# Editing a minibinder against an Asgard acyl-CoA-binding protein

The target is an acyl-CoA-binding protein from the Asgard archaea. Its site combines helical surfaces with a loop, mixing hydrophobic side chains with arginines and lysines.

Target sequence: MLITINPLIRNQNYGRKYSLSKGTNEIIKNEFEDAKLRSEKLSGLSTDVQLELYGLYKQALFGDVTGDRPGRMKVRARAKYDAWTSRKGMPKETAMQEYVKLINKLENSLKK

Starting binder, 73 residues: SDPEDFAKFLAKVMLEEESSYPGLPDGPELPDDEESRRIFDEGVRAVREEGMSDRDAARRVMERIREYARRAQ

A model of the two together, with the target as the first chain:
Amino acid sequence: MLITINPLIRNQNYGRKYSLSKGTNEIIKNEFEDAKLRSEKLSGLSTDVQLELYGLYKQALFGDVTGDRPGRMKVRARAKYDAWTSRKGMPKETAMQEYVKLINKLENSLKK
Amino acid sequence: SDPEDFAKFLAKVMLEEESSYPGLPDGPELPDDEESRRIFDEGVRAVREEGMSDRDAARRVMERIREYARRAQ
Repeated sequence: MLITINPLIRNQNYGRKYSLSKGTNEIIKNEFEDAKLRSEKLSGLSTDVQLELYGLYKQALFGDVTGDRPGRMKVRARAKYDAWTSRKGMPKETAMQEYVKLINKLENSLKK
Repeated sequence: SDPEDFAKFLAKVMLEEESSYPGLPDGPELPDDEESRRIFDEGVRAVREEGMSDRDAARRVMERIREYARRAQ
């Protein structure tokens, strides 16, 4: 009867072929890199939000915090270190997804 | 009081006074000499002993460190 394969069915099959765990990681990484670029256009963020973005970014790139906590007079570096430390144990891919979610949320709250 | 809680508010003051650029660029830290440490520790005592808020103590410390830096030329 119908001799041709529905293109939508073939697209579904392509999706299965490309939905390996490695393919999922590439999608997450691409969304994360896009969110990084979008973050550069945000303004008016509170310091608490900026520190949250920083911690997620470091966790996404490097995983768990490394190095010693900065000394008490290095106040900026301590705040950054603590923000990263607060994400300890979070898998890199989870941190990428949380970063994307936070950027999306901030963009939505700034529309209009 | 806990110097870490005070230090968090001090970090916010320093970051608020910088550019509104997104992200957290590297920037100057407090001087690390004896006078600057004394000013910092007086901020801690103001919170712990005088009941000053962490925010108000942090703003006072920043004002005093700036004044100290001006006198140093």

The binder meets the site mainly through helix 1, the long loop after it, and helix 2. All structures and outcomes here are computed predictions, not laboratory measurements. Each mutant is made from and compared with the parent, the best design so far.

## G23S and S36V

This mutant comes out behind in the prediction and is dropped. In the parent, loop residue G23 has no steady target contact, and S36 in helix 2 only grazes target M73. The mutant cannot be placed reliably on the target. Glycine may allow a backbone bend that serine resists, but either edit could be responsible.

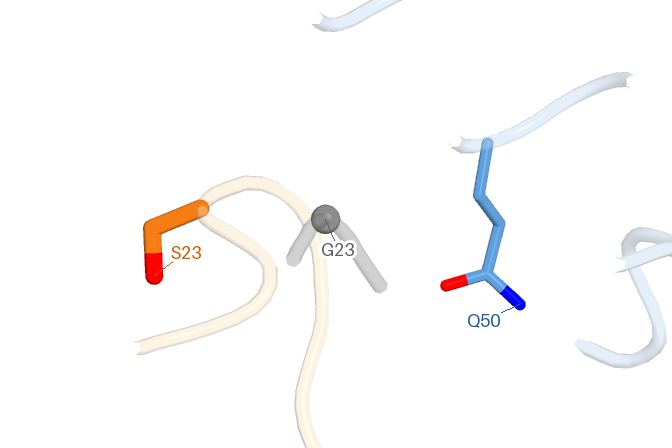
G23S overlaid on the parent's pose near target Q50, with old side chains gray, new ones orange and target residues blue. The close-ups each come from a single predicted structure, whose polar contacts are dashed; some don't hold up in repeat predictions, and the text doesn't count them.

## A7S and L15I

These helix 1 edits come out ahead in the prediction, giving a new parent. Where binder A7 brushed target V75, serine rests against it and adds a hydrogen bond to the backbone of target R72. Binder I15 keeps leucine's contact with target T47. The added hydroxyl may help, though its effect cannot be separated from isoleucine's.

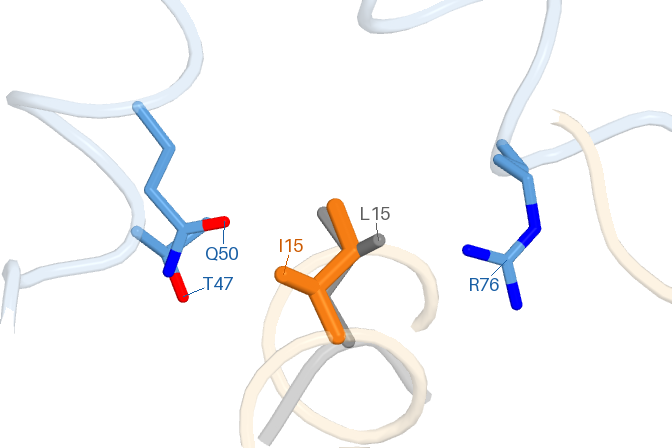
L15I beside target T47, Q50 and R76.

## E4D and D5A

The prediction puts this pair about level with the parent, which stays. The shorter acid at binder position 4 still forms a salt bridge with target R69, and position 5 makes no steady contact either way. Binder S7 loses its hydrogen bond, suggesting that this bond is dispensable.

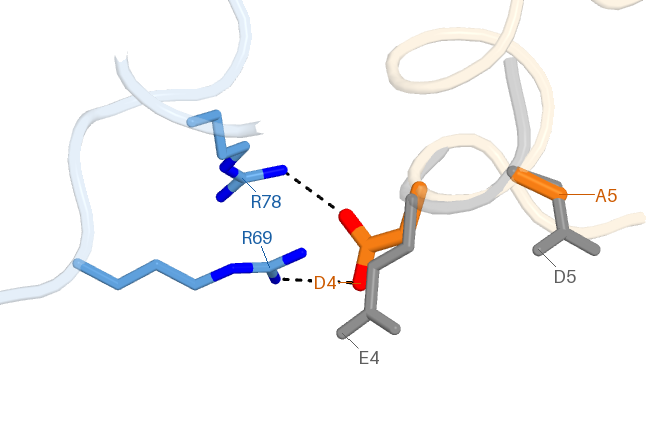
E4D and D5A with target R69 and R78.

## A69E and A72L

This mutant comes out roughly even and is not kept. Both binder positions lie in helix 3 and make no lasting target contact before or after, which may explain the tolerance. Elsewhere, binder S7 loses its hydrogen bond and binder E4 nears the like-charged target D82.

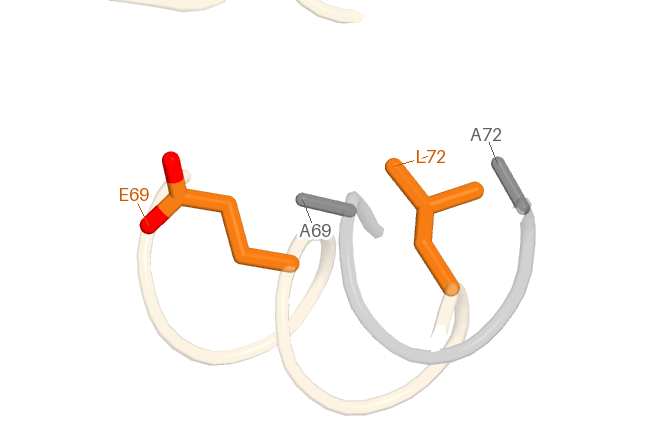
A69E and A72L, with no target residue close enough to draw.

## L30M and D54K

The pair comes out ahead in the prediction, and both edits are carried forward. In the binder's loop, M30 lies against target M73 and V75 as leucine did, while binder K54 in helix 3 stays off the interface. Flexible methionine may fit this patch better, or the charge reversal may act indirectly. Other shifts are mixed: binder I15 gains target L51, but binder S7's hydrogen bond and F40's contact with target R72 disappear.

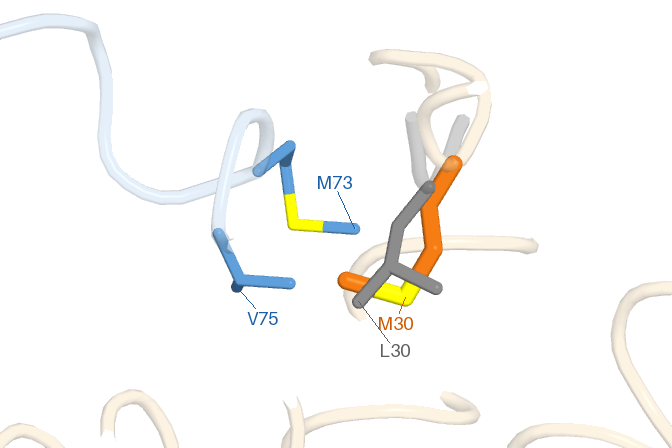
L30M next to target M73 and V75.

## D26Q and E29W

Together these loop edits fall far behind in the prediction. In the parent, D26 forms a salt bridge with target K80, and E29 hydrogen-bonds to the backbone of target V75, R76 and A77. The mutant has no dependable pose. Glutamine lacks the charge, and bulky tryptophan cannot accept hydrogen bonds as a carboxylate does, so both anchors are probably lost.

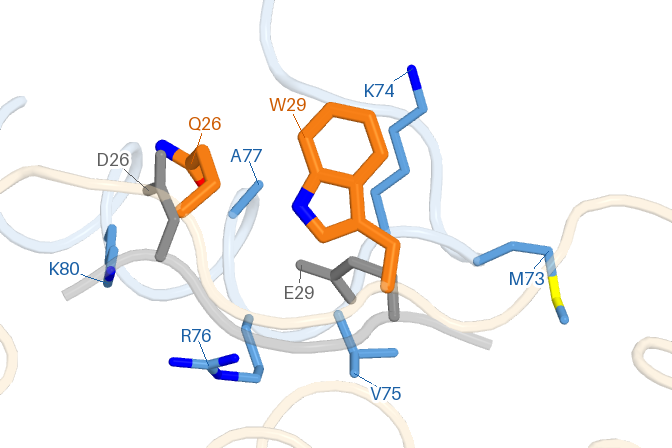
D26Q and E29W with target M73 through A77 and K80.

## L10D and L24I

This mutant comes out far behind the parent. Binder L10 covered target V75, which the charged aspartate hardly reaches. Binder L24 nestled among target Q50, L51, Y54 and K80, its backbone hydrogen-bonded to K80, whereas isoleucine keeps only Y54. Branching nearer the backbone may suit this pocket poorly, though both edits remove packing.

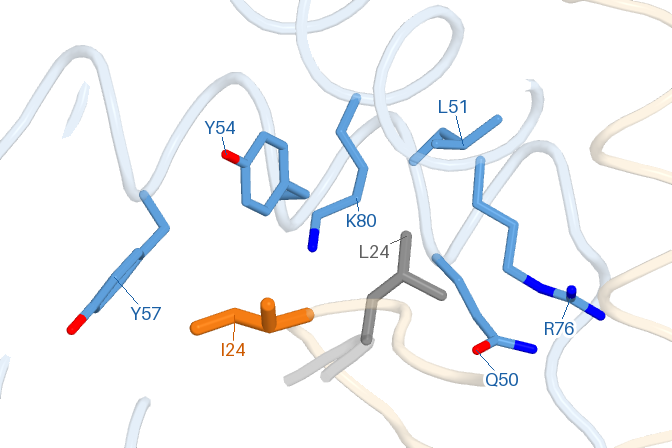
L24I among target Q50, L51, Y54 and K80.

## L10R and G23L

The prediction places this pair far behind, with no trustworthy pose. Arginine puts a charge where binder L10 met the hydrophobic target V75. Leucine adds bulk where binder G23 skimmed target Y54. Either a chemical mismatch or a crowded loop could account for the result.

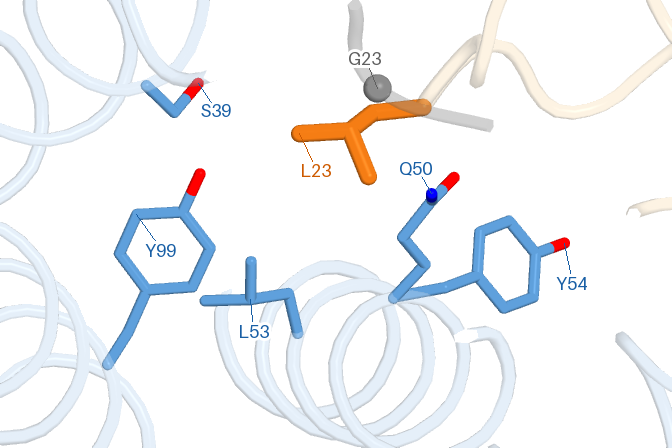
G23L near target S39, Q50, L53, Y54 and Y99.

## A11L and K12E

These helix 1 edits land far behind in the prediction. Binder A11 sat against target V75, but the larger leucine meets target T47, L51 and R76 instead. At binder position 12, a salt bridge with target D48 becomes a close approach between two acids. Binder K8 picks up a bridge to D48, apparently too little to offset the repulsion or altered packing.

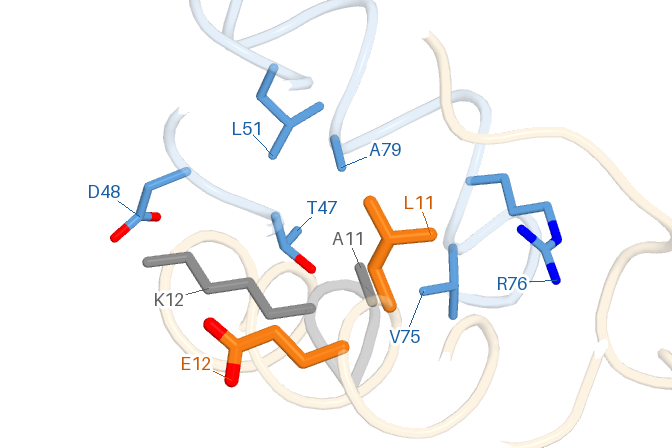
A11L and K12E with target T47, D48, L51, V75 and R76.

## M14L and E29D

This conservative pair comes out behind the parent. Binder D29 retains glutamate's contacts, including the hydrogen bonds to the target backbone. Binder L14, however, only skims target V75 and R76, where methionine fitted closely. Lost reach at position 14 is a plausible cause, although the shorter acid may also carry a cost.

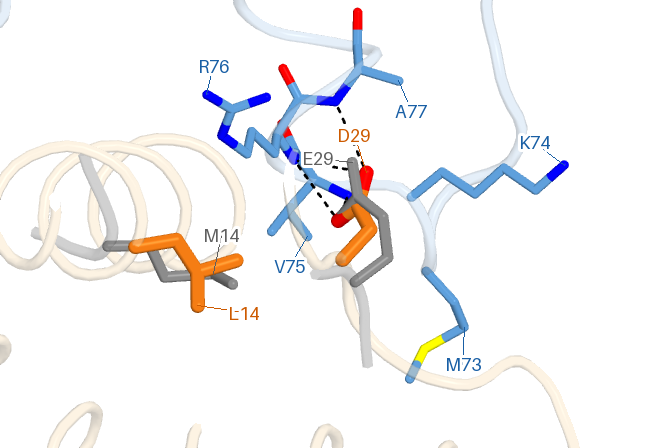
M14L and E29D beside target M73 through A77.

## P3A

This single edit comes out ahead in the prediction and joins the parent. Neither proline nor alanine, at the start of the binder's helix 1, touches the target steadily, so contacts do not explain the gain. An effect on the helix's first turn is possible.

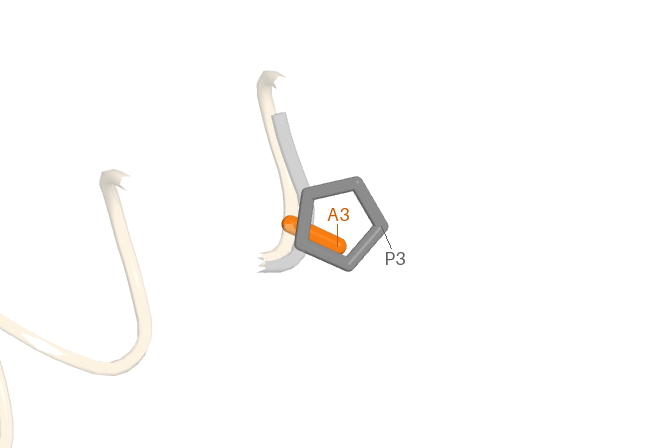
P3A, with no target residue within drawing range.

## R37H

The edit comes out about level in the prediction and is not adopted. Binder R37 in helix 2 leans on target M73 but sits near the positive target R72. Histidine keeps the M73 contact, and it both touches and hydrogen-bonds to R72. Tidier local chemistry does not always raise predicted affinity.

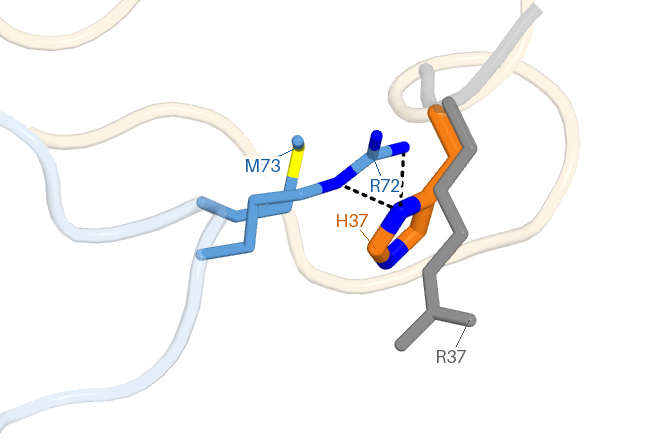
R37H with target R72 and M73.

## E29P and M30L

This mutant ends up far behind in the prediction. Proline at binder position 29 loses glutamate's hydrogen bonds to target V75, R76 and A77, and its ring may distort the loop. The restored binder L30 holds target M73 but not V75. Since earlier parents carried leucine, proline is the likelier cause.

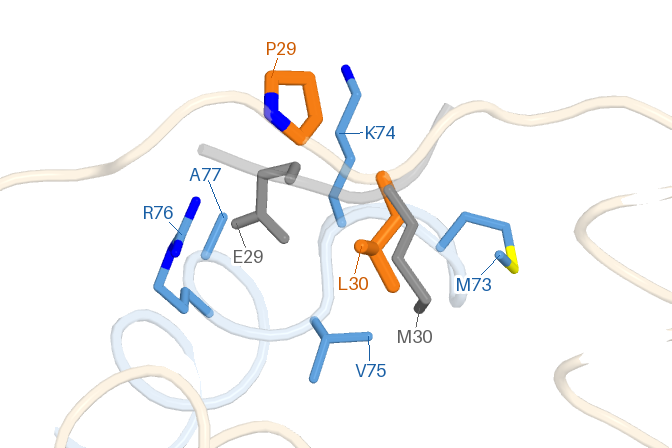
E29P and M30L alongside target M73 through A77.

## K8M and E16I

The pair comes out far behind the parent. In helix 1, binder K8 and E16 only brushed target D82 and T47, respectively. Now M8 settles on target A79 and I16 on target T47. These added contacts do not explain the decline; perhaps the charged side chains favored the helix or its orientation.

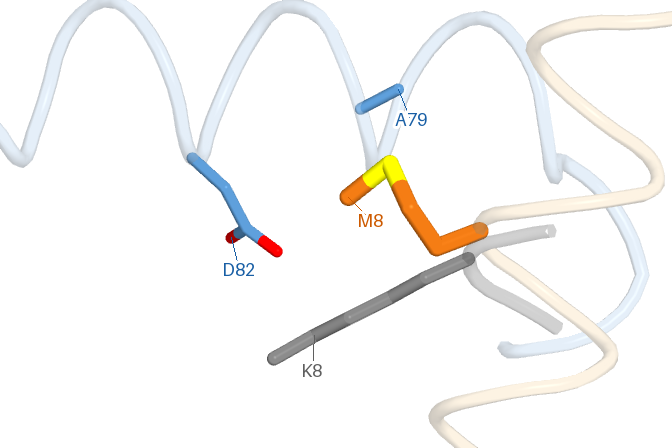
K8M near target A79 and D82.

## E4K and L10G

In the prediction, this mutant trails far behind and cannot be positioned with confidence. Binder E4 formed salt bridges with target R69 and R78, which lysine would be expected to repel. Glycine removes binder L10's contact with target V75 and may loosen helix 1.

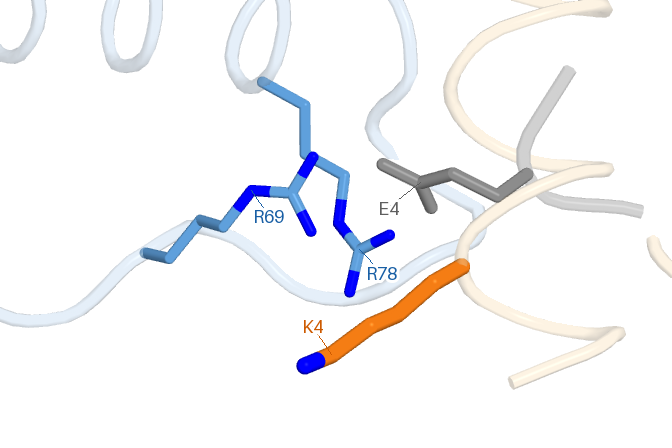
E4K overlaid on the parent's pose, with target R69 and R78.

## S7V

This edit comes out behind in the prediction. Valine presses on target V75, which binder S7 only grazed in this parent, but binder E4 loses its salt bridges to target R69 and R78. The branched side chain may nudge helix 1, gaining local packing at the expense of charge pairing.

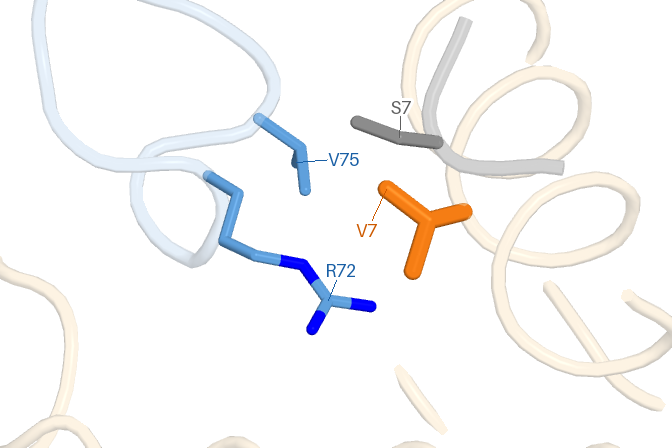
S7V beside target R72 and V75.

## E29Q

The mutant comes out far behind its parent. Glutamine is close to glutamate in size, yet binder Q29 loses the hydrogen bonds to target V75, R76 and A77 and merely brushes target K74. Binder M30 also slips off target M73. This isolated edit suggests that the negative charge holds the loop against the target's backbone NH groups, consistent with aspartate keeping those bonds.

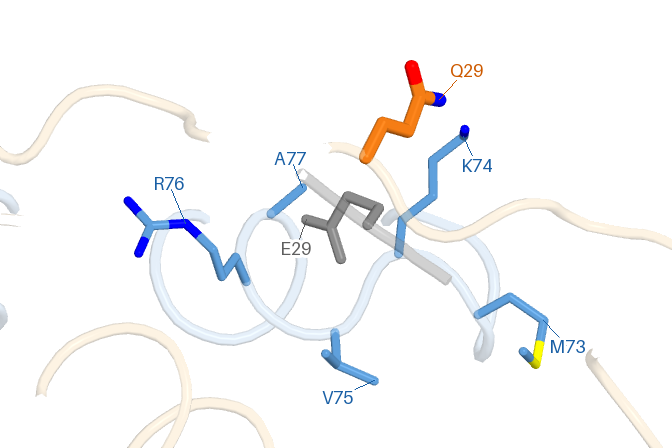
E29Q with target M73 through A77.

## E18L and D26Q

These loop edits fall far behind in the prediction. Binder E18 and D26 formed salt bridges with target R76 and K80, respectively, while their neutral replacements make only glancing contact with R76. Binder L24 also loses target L51 and K80, so the acids may help seat the loop's hydrophobic anchor.

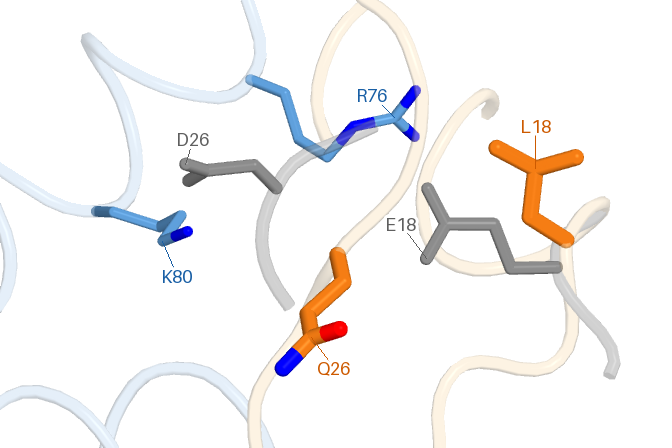
E18L and D26Q with target R76 and K80.

## What this target wants from a binder

The best design carries P3A, A7S, L15I, L30M and D54K. It comes out far ahead of the start in the prediction, with a confidently modelled interface.

Final sequence: SDAEDFSKFLAKVMIEEESSYPGLPDGPEMPDDEESRRIFDEGVRAVREEGMSKRDAARRVMERIREYARRAQ

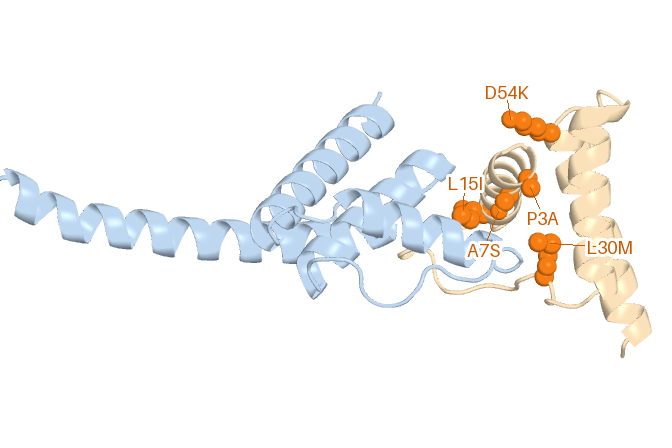
The final complex, with the target pale blue, the binder pale orange and the edited side chains as orange spheres.

The predictions favor an acidic binder loop. The clearest case is E29, whose carboxylate grips the backbone of target V75 to A77. Binder E18 and D26 pair with target R76 and K80. In helix 1, E4 pairs with target R69 and R78, and K12 with target D48.

They also favor closely fitted hydrophobic side chains: binder L10, A11 and M14 around target V75, binder I15 and L24 against target L51, and binder M30 and F40 on target M73. Alanine is preferred to proline at binder position 3, and serine to valine at 7.

The predictions disfavor neutralizing the loop's acids, reversing paired charges, making binder position 10 charged or tiny, enlarging G23 or A11, reshaping M14 or L24, and making K8 and E16 hydrophobic. Most of these warnings come from paired edits, so each position's share remains uncertain.